# A nanobody against a DUF6894 protein

An arginine stands on a helix of the target, in a site otherwise marked by acidic side chains and hydrophobic patches. That target is a DUF6894 domain-containing protein from Methylobacterium brachythecii, possibly a single domain of it, and the binder is a nanobody. Every structure and outcome here is a computer prediction, not a measurement.

Target sequence: MPRYFFDIHDGEVSRDEAGMVLFSEEAARREAYSIVSRYASNPINLVIDGLVVVTVRDGPHSEVLTLRLVCQEDRPDNRARSTTTPDSTLARDRKNGANSQHF

Starting nanobody: QVQLQESGGGLVQAGGSLRLSCAASGRTGSLFVMGWFRQAPGKEREFVATILETDDATYYTDSVKGRFTISRDNAKNTVYLQMNSLKPDDTAVYYCAAAKYFNPEFYEAAAYHYWGQGTQVTVSS

Numbering is sequential along each chain, with no antibody scheme. Each candidate is made from, and compared with, the working design, meaning the best so far. All substitutions are in the nanobody.

## The helix face and the edge of CDR3

What happens when Phe32Glu in CDR1 is combined with Lys100His in CDR3? The model finds this candidate far less likely to bind and cannot place it reliably on the target. In the starting design, Phe32 lies against the target's Arg38, while Lys100 touches Ile8, hydrogen-bonds to Ser14 and forms a salt bridge with Asp10. Losing positive charge beside an acidic loop may be costly, but the two effects cannot be separated.

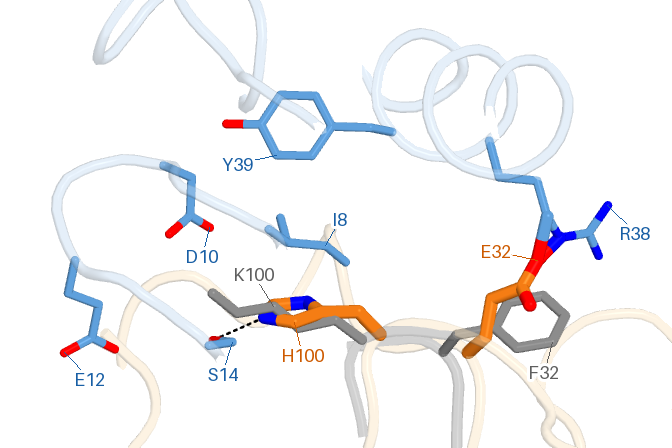
Lys100His and Phe32Glu are shown with old side chains in gray, new ones in orange and target residues, including Asp10, Ser14 and Arg38, in blue. Throughout, dashed lines are the polar contacts of just the one model drawn; the text goes by what most predictions agree on, which may be fewer bonds.

How does Tyr101Asp fare in CDR3? Binding becomes less likely, by the model. The tyrosine covers the target's Phe6, Ile8, Met20 and Ile35 and hydrogen-bonds to Asp16. Aspartate keeps only Ile35 and, although it forms a salt bridge with Arg38, sits near the like charge of Glu31. This largely hydrophobic patch probably suits an acid poorly.

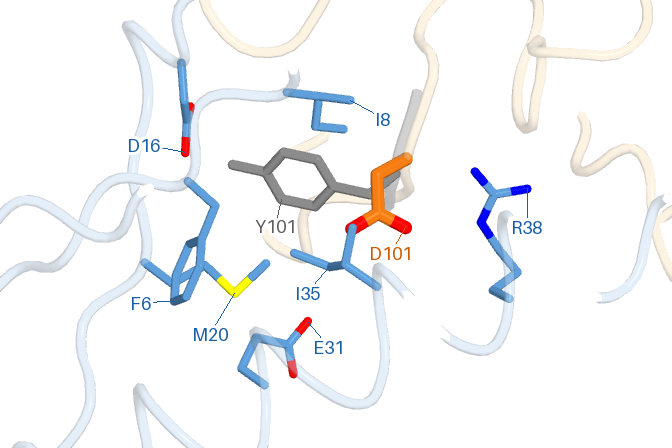
Tyr101Asp is shown with the target's Phe6, Ile8, Met20, Glu31, Ile35 and Arg38.

What does Ala110Met do, further along CDR3? The predicted chance of binding stays about the same. Methionine rests on the target's Glu17 and Ala18 just as alanine does, so its extra length finds no new partner.

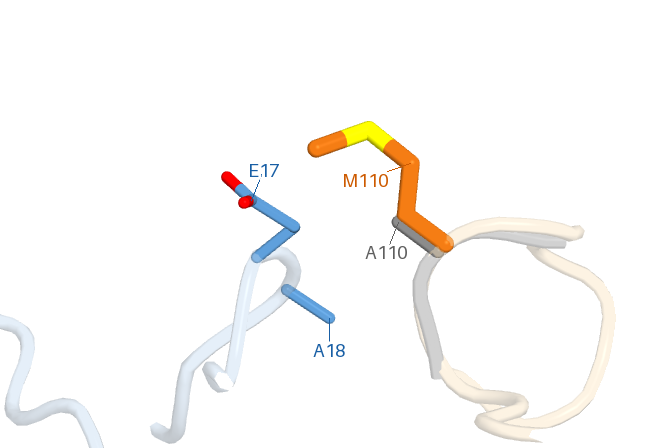
Ala110Met is shown beside the target's Glu17 and Ala18.

What about Tyr114Thr, at the end of CDR3? The model rates it about as likely to bind as the working design. Tyrosine lies against the target's Glu12 and hydrogen-bonds to it, whereas threonine makes no lasting contact. That interaction appears dispensable.

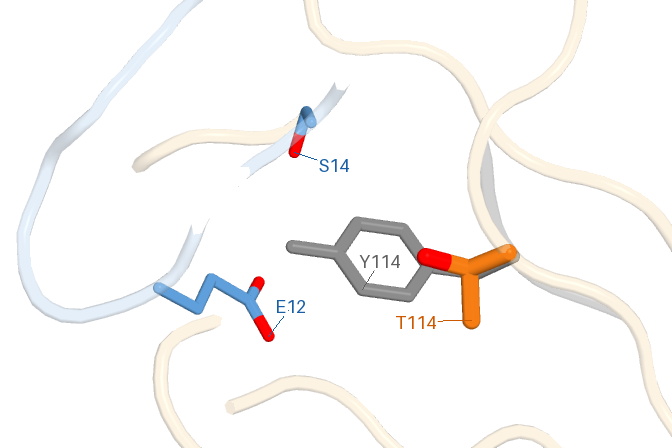
Tyr114Thr is shown with the target's Glu12 and Ser14.

How does the model judge Ala110Pro? The likelihood of binding is essentially unchanged. Proline also meets the target's Glu17 and Ala18, suggesting that this spot accepts nonpolar side chains of quite different shapes. The starting sequence remains the working design.

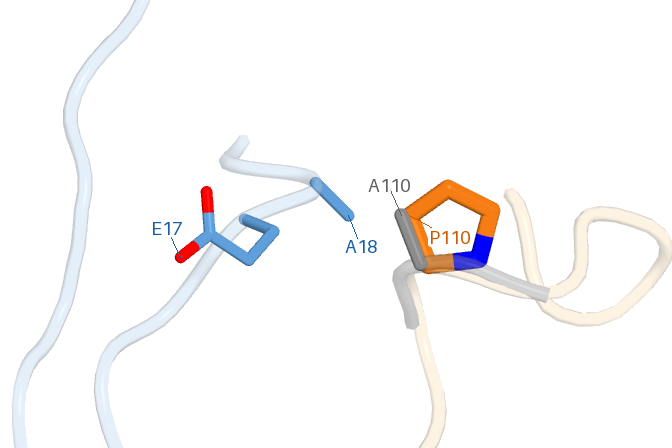
Ala110Pro is shown next to the target's Glu17 and Ala18.

## CDR1 and the helix around Asn45

What follows from Gly29Ser in CDR1? This candidate is more likely to bind, by the model. Glycine offers only backbone hydrogen bonds, to the target's Asn42 and Asn45. Serine keeps the one to Asn45, adds a side-chain bond to the same residue and nestles against Ile44, plausibly securing the loop on this helix.

Elsewhere, the nanobody's Arg27 gains contact with Ile48 but loses its salt bridge to Asp10, and Tyr101 gains a hydrogen bond to the backbone of Phe6. Ser29 joins the working design.

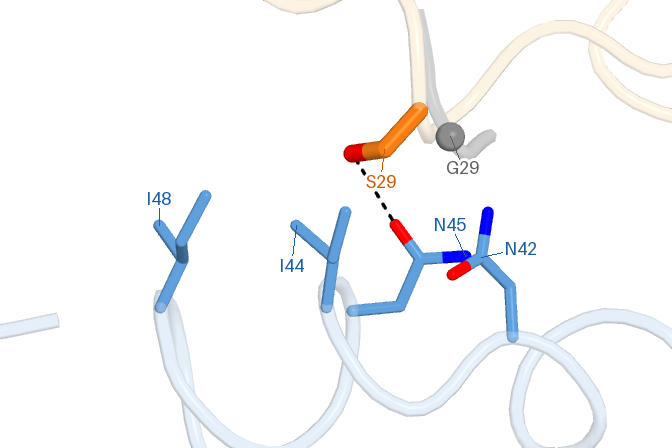
Gly29Ser is shown with the target's Asn42, Ile44, Asn45 and Ile48.

What is the effect of Arg27Ile, in the same loop? The model makes binding far less likely. Arginine hydrogen-bonds to the target's Tyr39, lies along Ile48 and forms a salt bridge with Asp49, while isoleucine merely grazes Ile48. The position seems to need arginine's reach and charged tip.

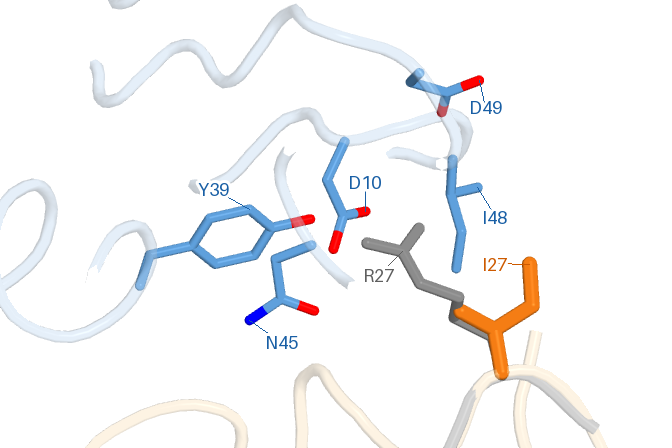
Arg27Ile is shown with the target's Tyr39, Ile48 and Asp49.

## CDR3 and the loop around Met20

What comes of pairing Asn103Asp with Tyr114Gln in CDR3? The candidate is far less likely to bind, by the model, which settles on no trustworthy arrangement of the complex. In the working design, Asn103 hydrogen-bonds to the backbone of the target's Gly19 and touches Met20, and Tyr114 engages Glu12. Aspartate lacks asparagine's hydrogen-bond donor and brings negative charge to an acidic region. Since threonine is tolerated at 114, suspicion falls on 103, without proof.

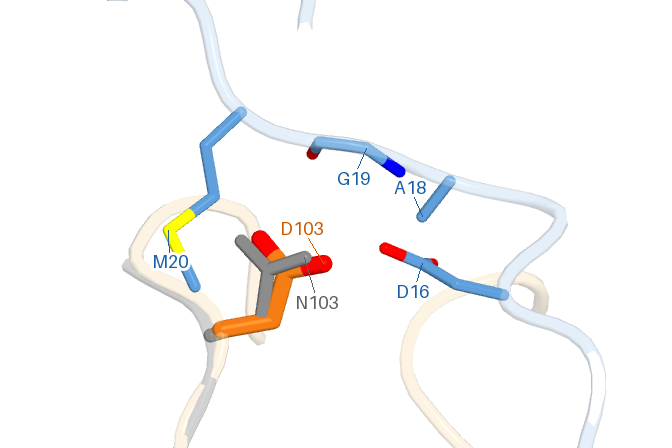
Asn103Asp is shown near the target's Asp16, Gly19 and Met20, with the variant laid onto the earlier design's pose.

Where does Pro104Gly lead? Binding is much less likely in the model. Proline sits against the target's Met20, and glycine keeps no stable contact. The nanobody's Tyr101 also loses Met20 and its bond to the Phe6 backbone, and Glu105 loses its salt bridge with Arg3, although Arg27 regains one with Asp10. Proline's rigid ring probably holds this part of CDR3 in shape.

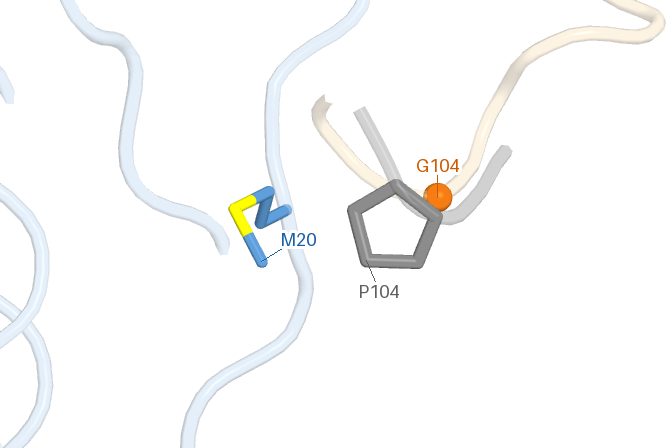
Pro104Gly is shown beside the target's Met20.

How do Asn103Gln and Tyr114His do together? By the model, they make binding far less likely. Glutamine still touches the target's Met20, but its longer side chain hydrogen-bonds to Asp16 in place of the Gly19 backbone. Histidine only brushes Glu12 and Ser14, losing tyrosine's hydrogen bond. The missing Gly19 bond is a plausible cause, though neither substitution is isolated.

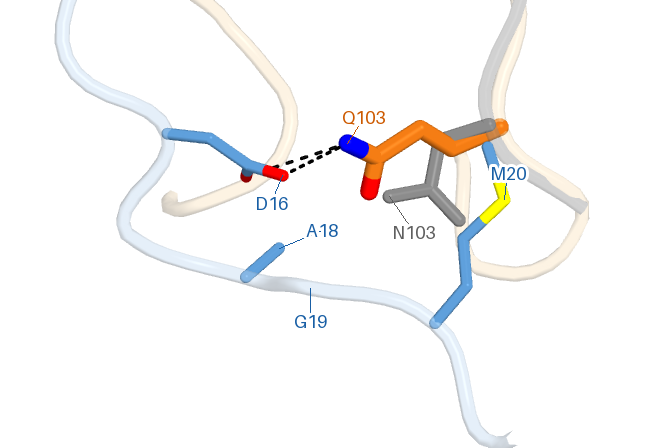
Asn103Gln is shown with the target's Asp16, Gly19 and Met20.

What does Ala111Leu bring to CDR3? The predicted likelihood of binding falls sharply. Alanine scarcely reaches the target's Ala18, whereas leucine presses against it, and the nanobody's Tyr101 loses its bond to the Phe6 backbone. The added bulk may displace the loop, but the contacts do not explain so large a drop.

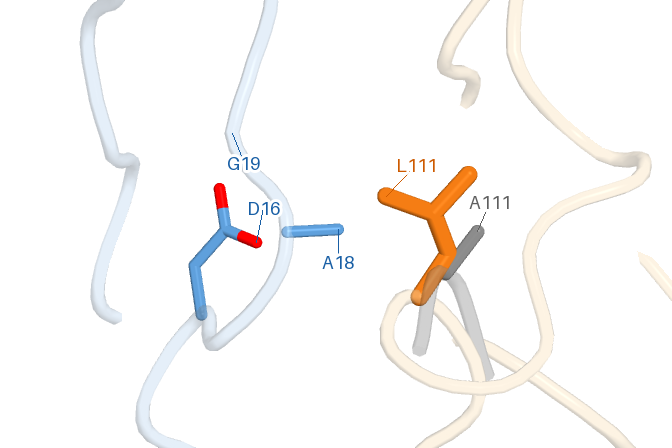
Ala111Leu is shown with the target's Asp16, Ala18 and Gly19.

## Around Tyr39, Arg38 and Ile35

What happens with Ser30Gly in CDR1? The model considers it far less likely to bind. Serine only skims the target's Asp10, Tyr39 and Asn45, and glycine actually gains a backbone hydrogen bond to Asn45. However, the nanobody's Arg27 loses Tyr39 and Ile48, and Ser29 loses Ile44. A side chain here may keep CDR1 in position, a role that new bonds from Gln1 and Tyr114 to the target apparently cannot replace.

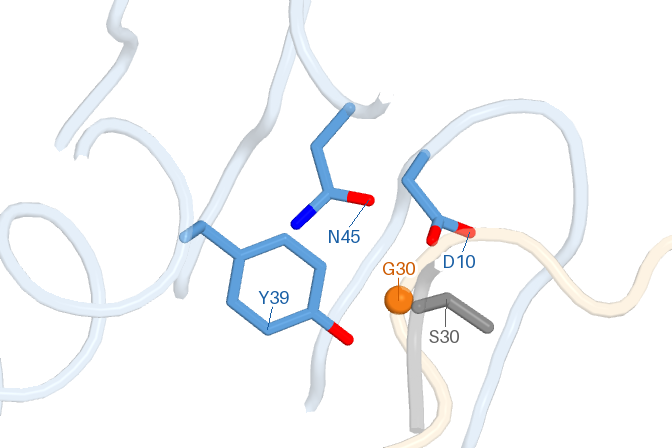
Ser30Gly is shown with the target's Asp10, Tyr39 and Asn45.

What results from Thr54Asp in CDR2 together with Tyr101Ile in CDR3? The pair is more likely to bind, according to the model. Thr54 hydrogen-bonds to the target's Arg38, while aspartate holds no persistent contact. Isoleucine keeps Ile8 and Ile35 but gives up tyrosine's other contacts, including its hydrogen bonds. The nanobody's Gln1 gains a backbone hydrogen bond to Glu12.

A compact nonpolar group may fit the patch well, or Asp54 may feel Arg38's charge from a distance. The contacts do not settle this, and neither substitution can take the credit. Both enter the working design.

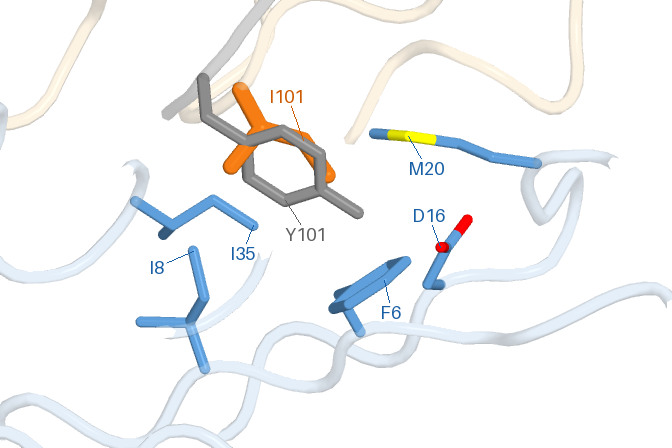
Tyr101Ile is shown with the target's Phe6, Ile8, Asp16, Met20 and Ile35.

## Where CDR1 and CDR3 meet the target

What about Arg27Tyr in CDR1 with Phe102Asn in CDR3? Binding is far less likely, by the model. Tyrosine touches the target's Asp10 and Ile48 and hydrogen-bonds to Asn45, but lacks arginine's salt bridge with Asp49 and its bonds to Tyr39 and the Asp10 backbone. Both residues at 102 only graze Met20. The result fits the need for arginine suggested by Arg27Ile, although Phe102Asn may contribute.

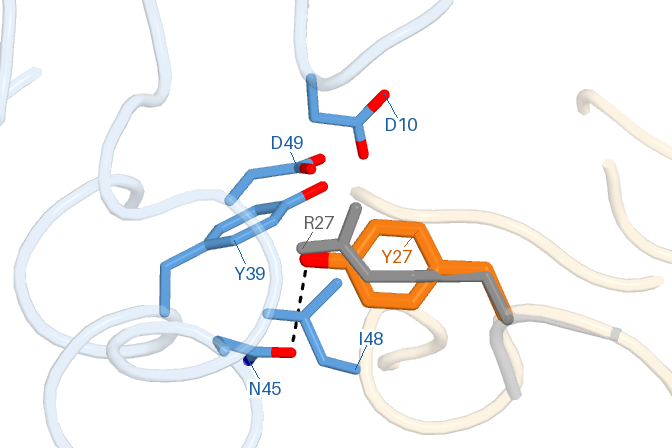
Arg27Tyr is shown with the target's Asp10, Tyr39, Asn45, Ile48 and Asp49.

How does Asn103Phe fare on its own? The model gives it a much lower chance of binding. The ring lies against the target's Asp16 and Met20 but cannot make asparagine's hydrogen bond to the Gly19 backbone. Taken with the aspartate and glutamine candidates, this suggests that the position needs a donor of just the right length.

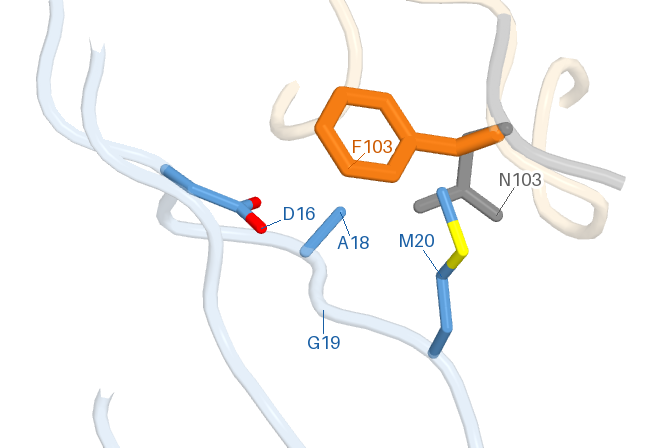
Asn103Phe is shown with the target's Asp16, Gly19 and Met20.

What do Ser29Gly and Phe32Leu do to CDR1? The candidate comes out less likely to bind in the model. Glycine regains its backbone bond to the target's Asn42 but gives up Ile44 and the side-chain bond to Asn45. Leucine rests on Arg38 as phenylalanine does, and the nanobody's Ile101 picks up Phe6. Undoing the favorable serine could explain the decline, leaving leucine's own effect unknown.

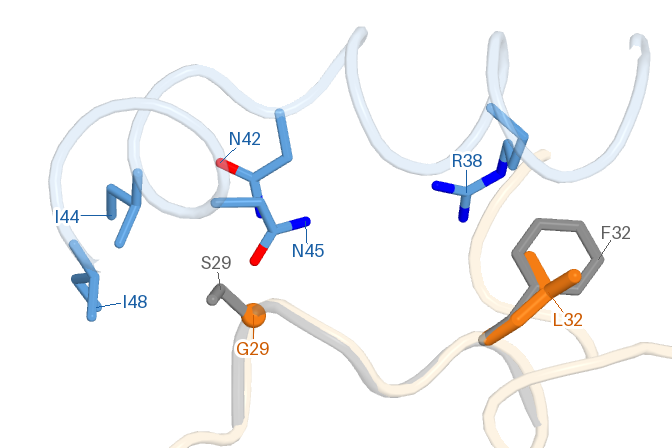
Ser29Gly and Phe32Leu are shown with the target's Arg38, Asn42, Ile44 and Asn45.

How does Ser30Leu turn out? By the model, binding becomes more likely. Where serine makes only glancing contact, leucine settles against the target's Asp10 and Tyr39. The nanobody's Gln1 gains a hydrogen bond to Asp10, while Lys100 and His113 no longer press on Ser14. With leucine above serine and glycine below it, filling this space appears to help. Leu30 is carried into the working design.

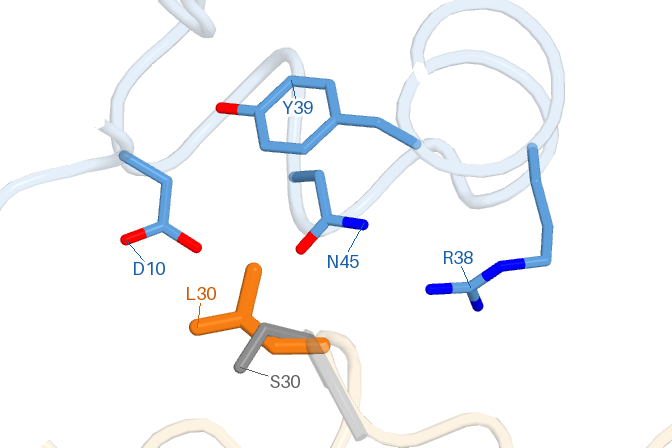
Ser30Leu is shown with the target's Asp10, Arg38, Tyr39 and Asn45.

What is the outcome of Ile101Glu? It is less likely to bind, by the model. In the working design, isoleucine touches the target's Met20 and Ile35. Glutamate keeps Ile35 and forms a salt bridge with Arg38, but loses Met20. As with aspartate, the ion pair apparently fails to repay the cost of putting charge on a hydrophobic patch.

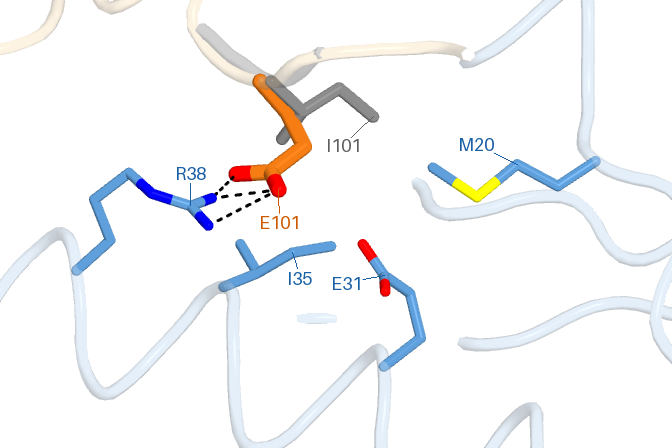
Ile101Glu is shown with the target's Met20, Glu31, Ile35 and Arg38, with the old binder laid onto the new pose.

## The whole interface

The best design carries Gly29Ser, Ser30Leu, Thr54Asp and Tyr101Ile. By the model it is far more likely to bind than the starting nanobody, and its interface is predicted with confidence.

Final nanobody: QVQLQESGGGLVQAGGSLRLSCAASGRTSLLFVMGWFRQAPGKEREFVATILEDDDATYYTDSVKGRFTISRDNAKNTVYLQMNSLKPDDTAVYYCAAAKIFNPEFYEAAAYHYWGQGTQVTVSS

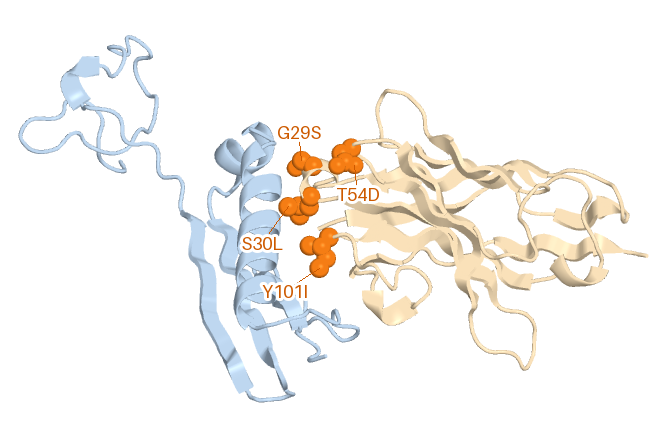
The whole final complex is shown with the target in pale blue, the nanobody in pale orange and side chains that differ from the start as orange spheres.

In CDR1, the predictions favor arginine at 27 to reach the target's Asp49 and the Asp10 backbone, serine at 29 against Ile44 and Asn45, and leucine at 30 against Asp10 and Tyr39. In CDR3 they favor an uncharged, hydrophobic residue at 101 over Met20 and Ile35, asparagine at 103 for the Gly19 backbone, proline at 104 on Met20, and a small residue at 111.

The nanobody's Phe32 and Lys100 are sensible to keep, though neither is tested alone, and the value of Asp54 is unresolved. Positions 110 and 114 appear to allow some freedom.

The predictions argue against acids at 101, even when they pair with the target's Arg38, against glycine at 30 or 104, and against added bulk at 111. They also disfavor trading the polar bonds of Arg27 or Asn103 for hydrophobic contact.